Substitutions in a nanobody designed against a RimI-like acetylase

The target was the ribosomal protein S18 acetylase RimI-like enzyme from Acidobacteriaceae.

Target sequence: MAFTIRPGELGDAAGIALVHVQSWKSTYRGIVPDTYLAALEIESRAEMWKGQLLSGDSLIFVAEDESGVVGFAAAGSLRESVDDYDAELYAIYLLDTRQRQGAGRMLVHALAVGLRARGFKSFLVWVLEQNPSVSFYKSLGGVQVAQKSVEIGGVYLPEIACGWSSIDQLVL

Starting nanobody (VHH), numbered sequentially along the chain: QVQLVETGGGLVQPGGSLRLSCTASGFTFKNNIMTWYRQAPGKQRELVAVIDVGSGRTNYTDSVRGRFTISRDNTKNMVYLQMNSLKPEDTAVYYCNVVGSSSWGQGTQVTVSS

Predicted starting complex, target first:
Amino acid sequence: MAFTIRPGELGDAAGIALVHVQSWKSTYRGIVPDTYLAALEIESRAEMWKGQLLSGDSLIFVAEDESGVVGFAAAGSLRESVDDYDAELYAIYLLDTRQRQGAGRMLVHALAVGLRARGFKSFLVWVLEQNPSVSFYKSLGGVQVAQKSVEIGGVYLPEIACGWSSIDQLVL
Amino acid sequence: QVQLVETGGGLVQPGGSLRLSCTASGFTFKNNIMTWYRQAPGKQRELVAVIDVGSGRTNYTDSVRGRFTISRDNTKNMVYLQMNSLKPEDTAVYYCNVVGSSSWGQGTQVTVSS
Repeated sequence: MAFTIRPGELGDAAGIALVHVQSWKSTYRGIVPDTYLAALEIESRAEMWKGQLLSGDSLIFVAEDESGVVGFAAAGSLRESVDDYDAELYAIYLLDTRQRQGAGRMLVHALAVGLRARGFKSFLVWVLEQNPSVSFYKSLGGVQVAQKSVEIGGVYLPEIACGWSSIDQLVL
Repeated sequence: QVQLVETGGGLVQPGGSLRLSCTASGFTFKNNIMTWYRQAPGKQRELVAVIDVGSGRTNYTDSVRGRFTISRDNTKNMVYLQMNSLKPEDTAVYYCNVVGSSSWGQGTQVTVSS
């Protein structure tokens, strides 16, 4: 099955929100408290994504097939300072049925090229240590460069930063 | 289906200039980020230049900064690469592409030789 990777548009907000909420519930089951996951609402996520799409501060790409938006990724400037890094992957998610088909790599590549156009030189992602996607980032050449503890739903979970010191590692 | 046709390559002496053109179809051109890549013999394809949507912000790999200029014409669905002060190291097949596509055109050969 073929994917189209393209910049996100305002009309994509609802599809992005659906992917975001569904992917969180499937990815973080057993890691993040069930009550936190049950409280995630598609409508509030759609309003948040509308705001992001309207502002243009973040780069947002969608993966699309015949059924509509099946994945997305978003990136921009660091939200929290990490020495020698200037850009951050805020989110990357694909519906479970479309994972491991290359769309994640294509989304990261698209973000990296877009960030390069905006003058960013390096890239990192914060990821829960227990999240299986850590291996995905390492397969793209990411290395652990930082760690912290984050609170989600009343529990503290370890997070690591996977980084690429040159964003050019991701634009090939 | 994305289609990309590169033209404008040729043989030029060091210090010369060439202008590459790329005709693009199969996507909404004005809403997409456009790129030029090049591939020298025996090397991986590398990003040379990128042009964003909207205001058309641009960026370049260091080896061509100040010598190459990427530009676009959204009314004609074209992207260009003006290459000045060419060096033998610029010898490569040049490809345009749209961010997100795994489809490539045939490219256009640029040869810089004294």

All structures and effects described here were predicted by calculation, and none was measured in an experiment.

Design 1. V99P, in CDR3 of the nanobody, ranked worse than the starting sequence, which served as the first baseline. The valine had rested against target F61, on a strand, and A110 and V113, on a helix, a nonpolar patch well suited to a small branched side chain. With proline, the nanobody could not be placed on the target with confidence. Proline is also nonpolar, but its ring restricts the backbone and may have spoiled the fit.

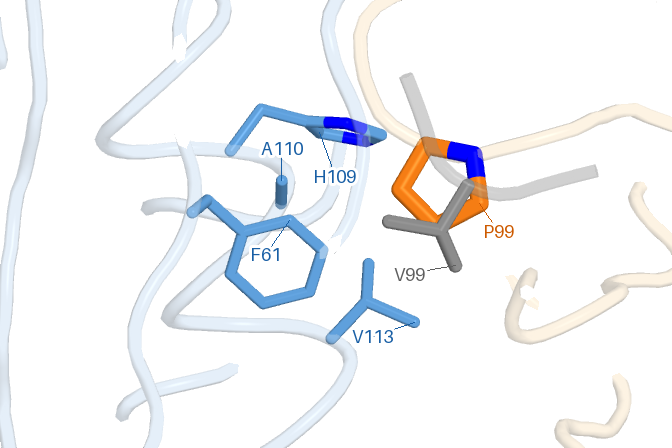
V99P beside target F61, H109, A110 and V113, with the old side chain in gray, the new one in orange and target residues in blue. The close-ups each come from a single predicted structure, whose polar contacts are dashed; the description keeps to bonds found in a majority of the models.

Design 2. The calculation disfavored G100W. This CDR3 glycine only grazed target I5 and M106, and the tryptophan variant gave no reliable model of the complex. Although a large ring might in principle reach those hydrophobic residues, there may have been no room for it, or the loop may have needed the flexibility of glycine.

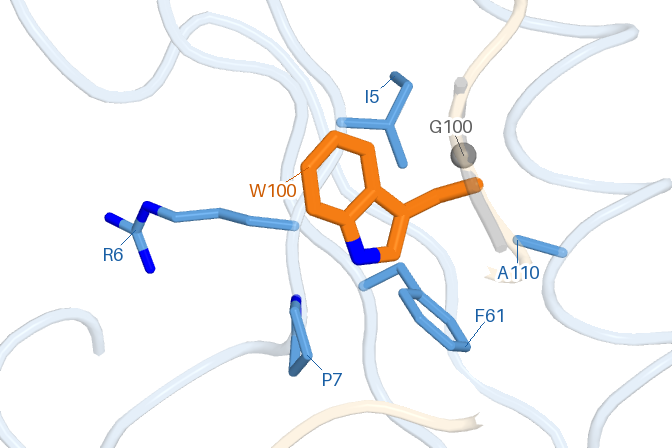
G100W shown with target I5, R6, P7, F61 and A110.

Design 3. N59A, in CDR2, ranked worse than the baseline. The asparagine had formed hydrogen bonds with target R116, including one to its backbone, and had lain against R116 and A117. The alanine variant had no well-defined binding position. A methyl group cannot replace the hydrogen bonding of an amide, which probably helped to locate CDR2 on this helix.

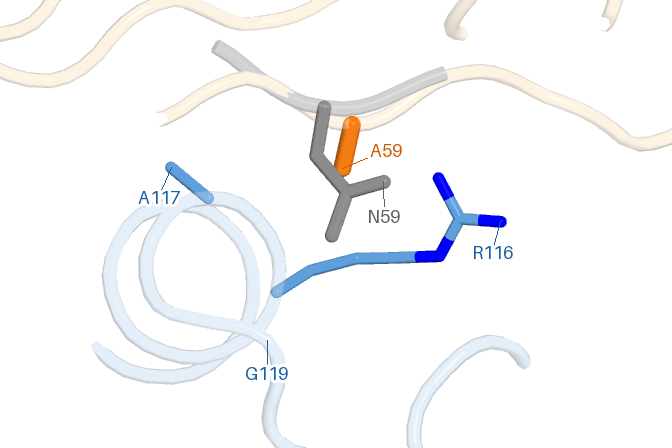
N59A with target R116, A117 and G119.

Design 4. V99W was disfavored by the calculation. Valine's packing against target F61, A110 and V113 gave way to an uncertain placement of the whole nanobody. Tryptophan kept the position hydrophobic but was probably far too large for the space between the strand and the helix.

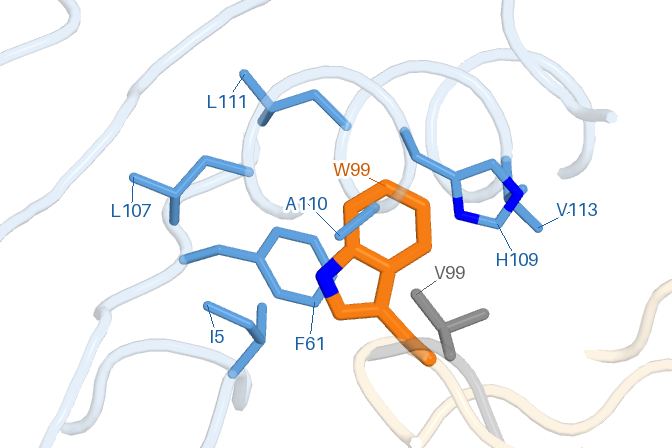
V99W overlaid on the baseline pose, among target residues including F61, H109, A110 and V113.

Design 5. V99L also ranked below the baseline. Leucine is only one carbon larger than valine, yet no dependable complex was predicted, and the contacts with target F61, A110 and V113 could not be confirmed. It branches farther from the backbone than valine does, so the result suggested that the site was sensitive to shape as well as hydrophobicity.

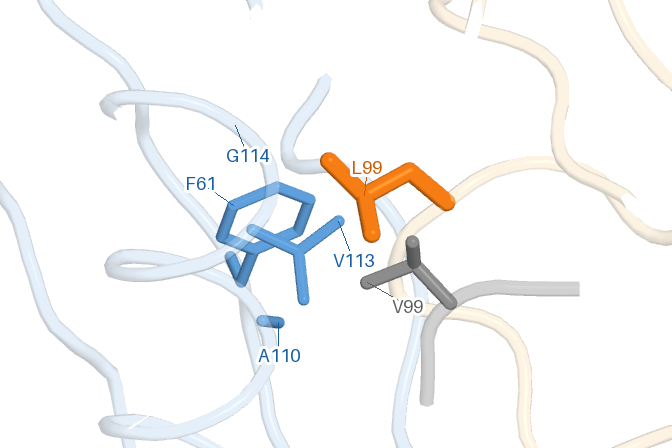
V99L next to target F61, A110, V113 and G114.

Design 6. With V99S, the design ranked worse. Serine is small enough to avoid crowding, but it offers a hydroxyl and little nonpolar surface to target F61, A110 and V113, and the docking was again uncertain. Taken together, the substitutions at position 99 implied that valine supplied a particular combination of size, branching and nonpolar character.

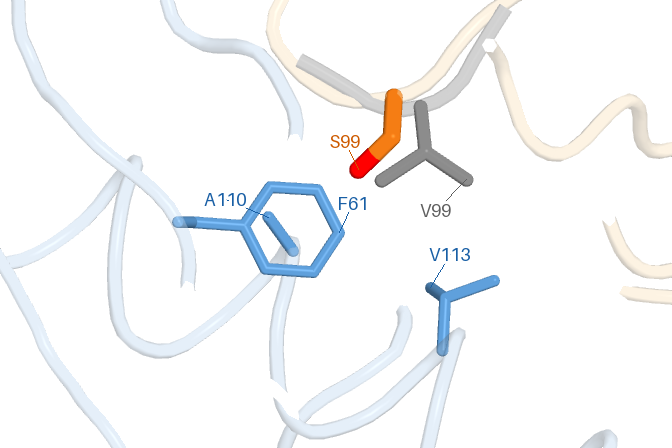
V99S superimposed on the baseline pose, with target F61, A110 and V113.

Design 7. G100Q was disfavored. In place of glycine's marginal contact with target I5 and M106, it left a complex that could not be modelled reliably. Glutamine is slimmer, more flexible and more polar than tryptophan, so their shared outcome pointed to limited space or a backbone preference for glycine, without distinguishing the two.

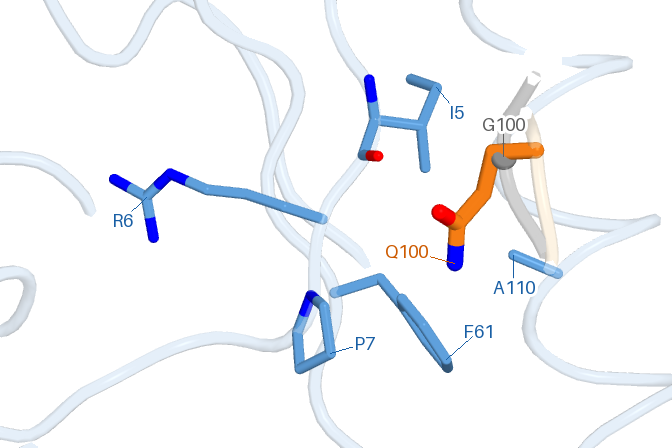
G100Q near target I5, R6, P7, F61 and A110.

Design 8. The CDR2 substitution R57P ranked worse. The nanobody's arginine had packed against target R118, bringing two positive charges close together. Proline removed that pairing, but the prediction no longer settled on a convincing arrangement. Any electrostatic benefit was presumably outweighed by the loss of a long packing side chain or by the constraint on the backbone.

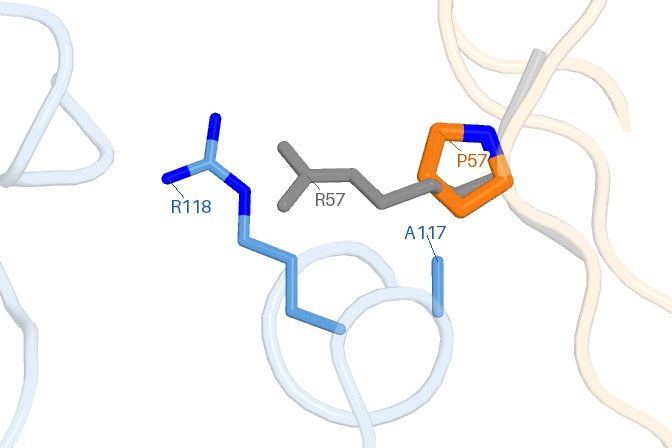
R57P placed on the baseline pose, beside target A117 and R118.

Design 9. The calculation disfavored D52E. The CDR2 aspartate had formed a salt bridge with target R118, whereas the glutamate variant yielded no trustworthy pose. Because the charge was unchanged, the extra methylene was the likely difficulty, perhaps making the side chain too long for this part of the interface. The starting sequence remained the baseline.

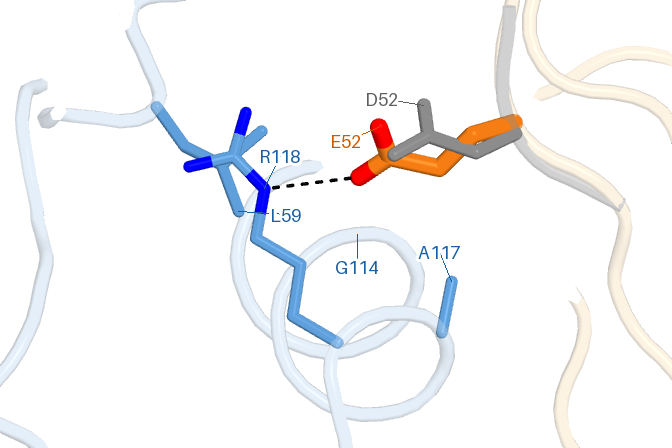
D52E with target L59, G114, A117 and R118.

Design 10. R57F ranked better than the baseline. Phenylalanine packed against target R118 as arginine had done, but without placing a second positive charge beside it. Aromatic rings are good partners for arginine, lying against either its aliphatic stem or its flat charged group. The contrast with R57P suggested that removing the charge helped when packing and a normal backbone were retained. R57F was carried forward as the new baseline.

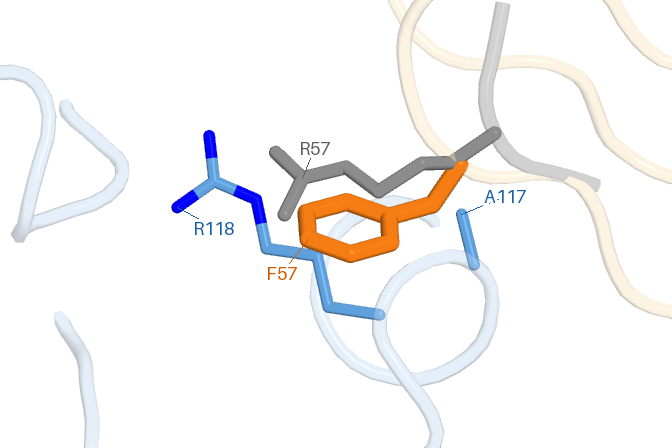
R57F alongside target A117 and R118.

Design 11. G54K, added to R57F, was favored by the calculation. Neither the glycine nor the lysine at this CDR2 position made a consistent contact with the target. Elsewhere, nanobody I33 in CDR1 gained packing against target G114. The substitution may have shifted the neighboring loops, but the contacts did not establish a mechanism. R57F+G54K became the baseline.

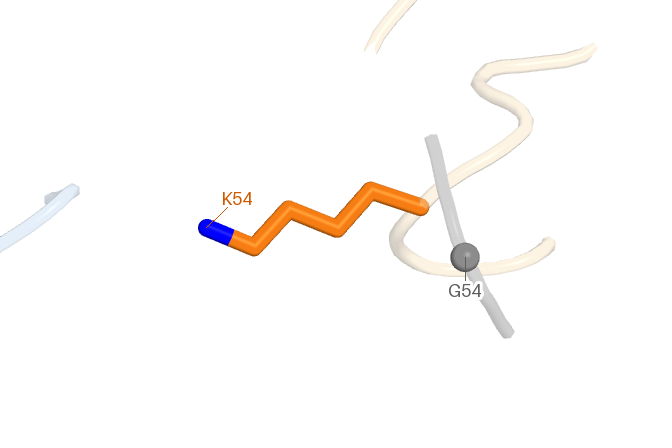
G54K, with no target residue near enough to be drawn.

Design 12. V53S ranked worse than R57F+G54K and was not retained. Position 53 in CDR2 had no persistent target contact as either valine or serine, but nanobody I33 lost its packing against target F61 and G114. In this background the valine may have helped to position CDR1, which would make the effect an indirect one.

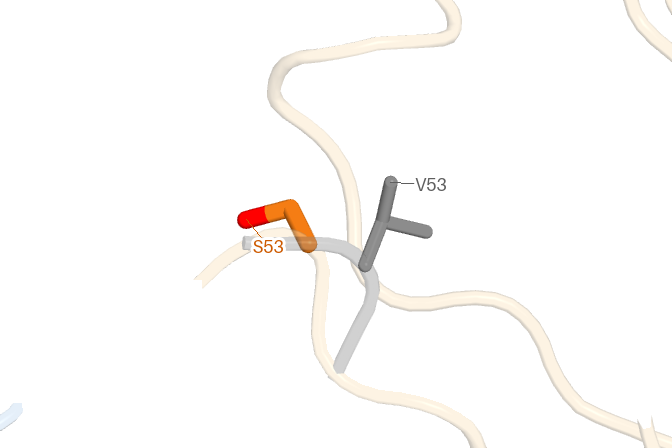
V53S, drawn without target residues because none lay close by.

Design 13. I33E was strongly disfavored. The isoleucine had covered target F61 and G114, and after its replacement no credible binding geometry emerged. An aromatic ring and a helical glycine present a largely nonpolar surface with no positive charge to compensate a carboxylate. The cost of burying glutamate there, together with the lost hydrophobic packing, was a plausible explanation.

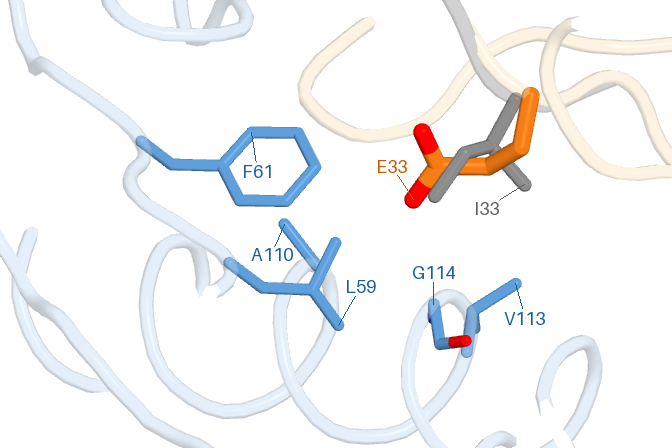
I33E overlaid on the baseline pose, with target L59, F61, A110, V113 and G114.

Design 14. T58Y ranked far better than the baseline. Both threonine and tyrosine at this CDR2 position made only glancing contact with target A117. Meanwhile, nanobody I33 lost its contact with target G114, and nanobody D52 lost its salt bridge to target R118. These changes did not explain the large improvement, although they indicated that neither interaction was essential to a high ranking. The substitution was kept, making R57F+G54K+T58Y the baseline.

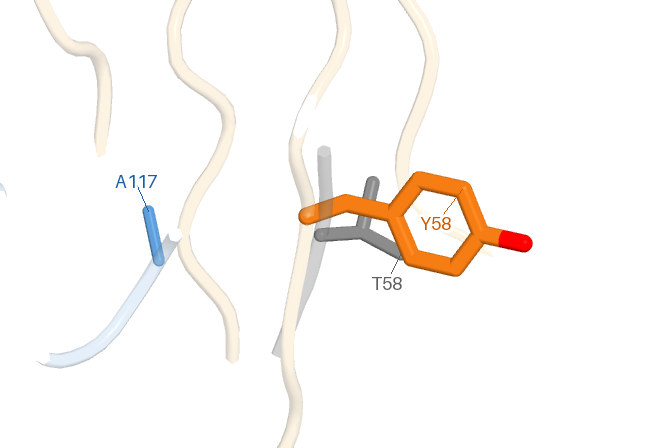
T58Y and the nearby target residue A117.

Design 15. The calculation strongly disfavored D52L. In the new baseline, the aspartate only brushed target L59, A117 and R118. Leucine packed against target G114, A117 and R118, and nanobody V50 gained a contact with target V113, so added packing did not translate into a better ranking. Loss of the salt bridge could not be the reason, since it was already absent from this baseline. Considered with D52E, the result suggested a preference for a short side chain, possibly with a negative charge near R118.

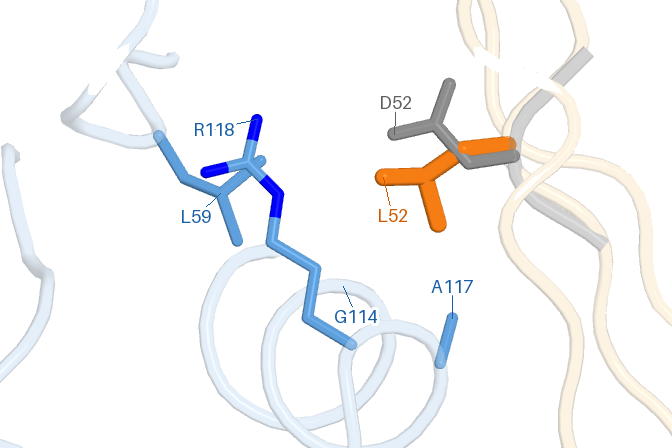
D52L among target L59, G114, A117 and R118.

Design 16. V53S, now made on R57F+G54K+T58Y, ranked about the same as the baseline and was not carried forward. Position 53 again made no lasting contact with the target. Nanobody V50 gained packing against target V113, nanobody D52 recovered its salt bridge to target R118, and nanobody K54 formed a hydrogen bond to the backbone of target G56, all without a net benefit. The same substitution had been disfavored before T58Y was introduced, so its effect appeared to depend on the surrounding sequence.

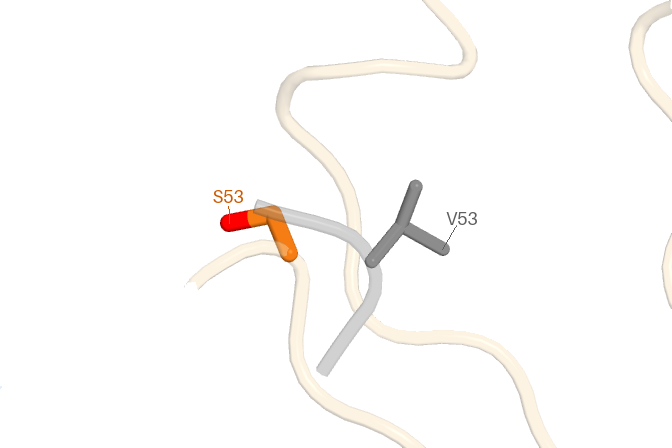
V53S in the background containing T58Y, with no target residue within drawing range.

Design 17. N32L, in CDR1, ranked far worse. Asparagine had rested against target P7, whereas leucine made no steady contact with the target. A hydrophobic residue might seem a natural partner for proline, but leucine did not take over the interaction. The amide may have helped to hold the loop in place, although the lost contact alone did not clearly account for so large a decline.

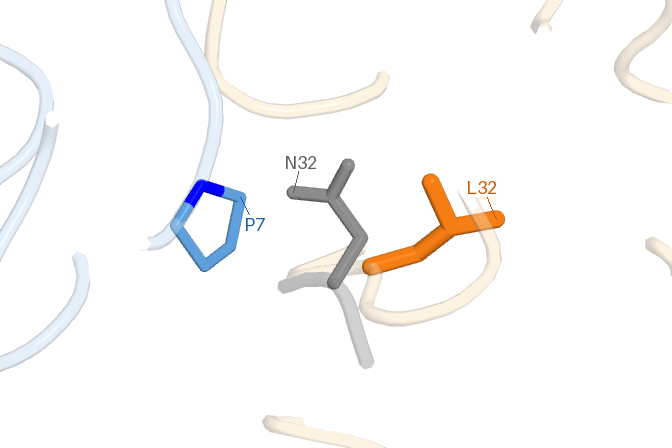
N32L close to target P7.

Design 18. N59L was strongly disfavored by the calculation. In the baseline, the asparagine donated a hydrogen bond to the backbone of target R116 and packed against R116 and A117. With leucine, the position of the nanobody became uncertain. Leucine is roughly similar to asparagine in shape but, like alanine, has no side-chain hydrogen-bonding group. The two results therefore suggested that the amide mattered more than simply filling the space.

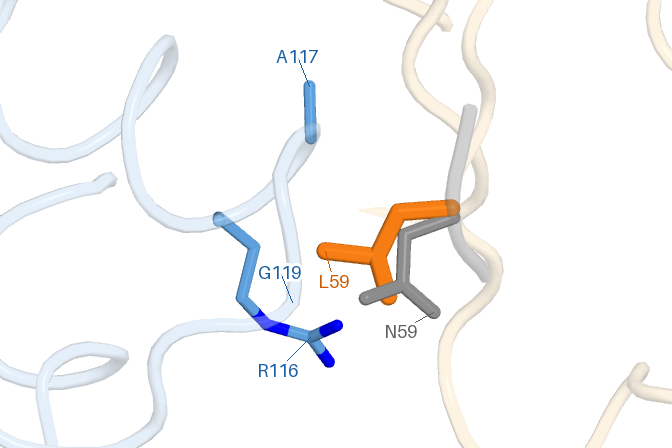
N59L superimposed on the baseline pose, with target R116, A117 and G119.

The best design overall was R57F+G54K+T58Y, from design 14. It ranked far better than the starting nanobody, and its interface was predicted with confidence.

Final sequence: QVQLVETGGGLVQPGGSLRLSCTASGFTFKNNIMTWYRQAPGKQRELVAVIDVKSGFYNYTDSVRGRFTISRDNTKNMVYLQMNSLKPEDTAVYYCNVVGSSSWGQGTQVTVSS

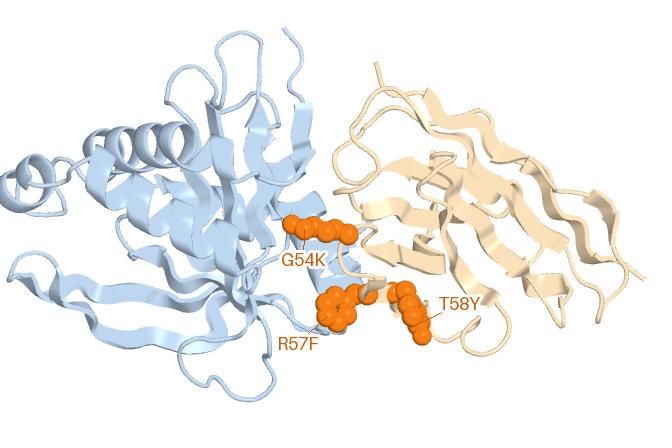
The whole final complex, with the target in pale blue, the nanobody in pale orange and the side chains that differ from the start as orange spheres.

The predictions favored a binder that covered the target helix running through H109 to R118, together with the neighboring strand residues P7 and F61. The nonpolar patch called for closely fitting aliphatic side chains, with nanobody V99 against target F61, A110 and V113 and nanobody I33 against F61. Near the end of the helix, the preferred residues were an amide at nanobody position 59, bonded to the backbone of target R116, and an uncharged aromatic ring at position 57, lying against target R118. Asparagine was preferred to leucine at position 32, beside target P7. Nanobody K54 and especially Y58 were favored as well, for reasons that their direct contacts did not reveal.

Other nanobody residues contributed to the modelled interface but were never varied. Y37 hydrogen-bonded to target H109 and the backbone of V171, L47 packed against V171, V50 lay against R116 and A117, and the backbone of Y60 bonded to R116. Nanobody R65 remained close to the like-charged target R116, and the effect of removing that pairing was untested.

The calculations argued against changing the size or shape of nanobody V99, adding a long or bulky side chain at G100, enlarging D52, burying a negative charge at position 33, or removing the amide at position 59. At position 57 they disfavored proline and preferred phenylalanine to a positive charge. Overall, they favored a close fit and preserved hydrogen bonding, while extra contacts alone were no guarantee of a better ranking.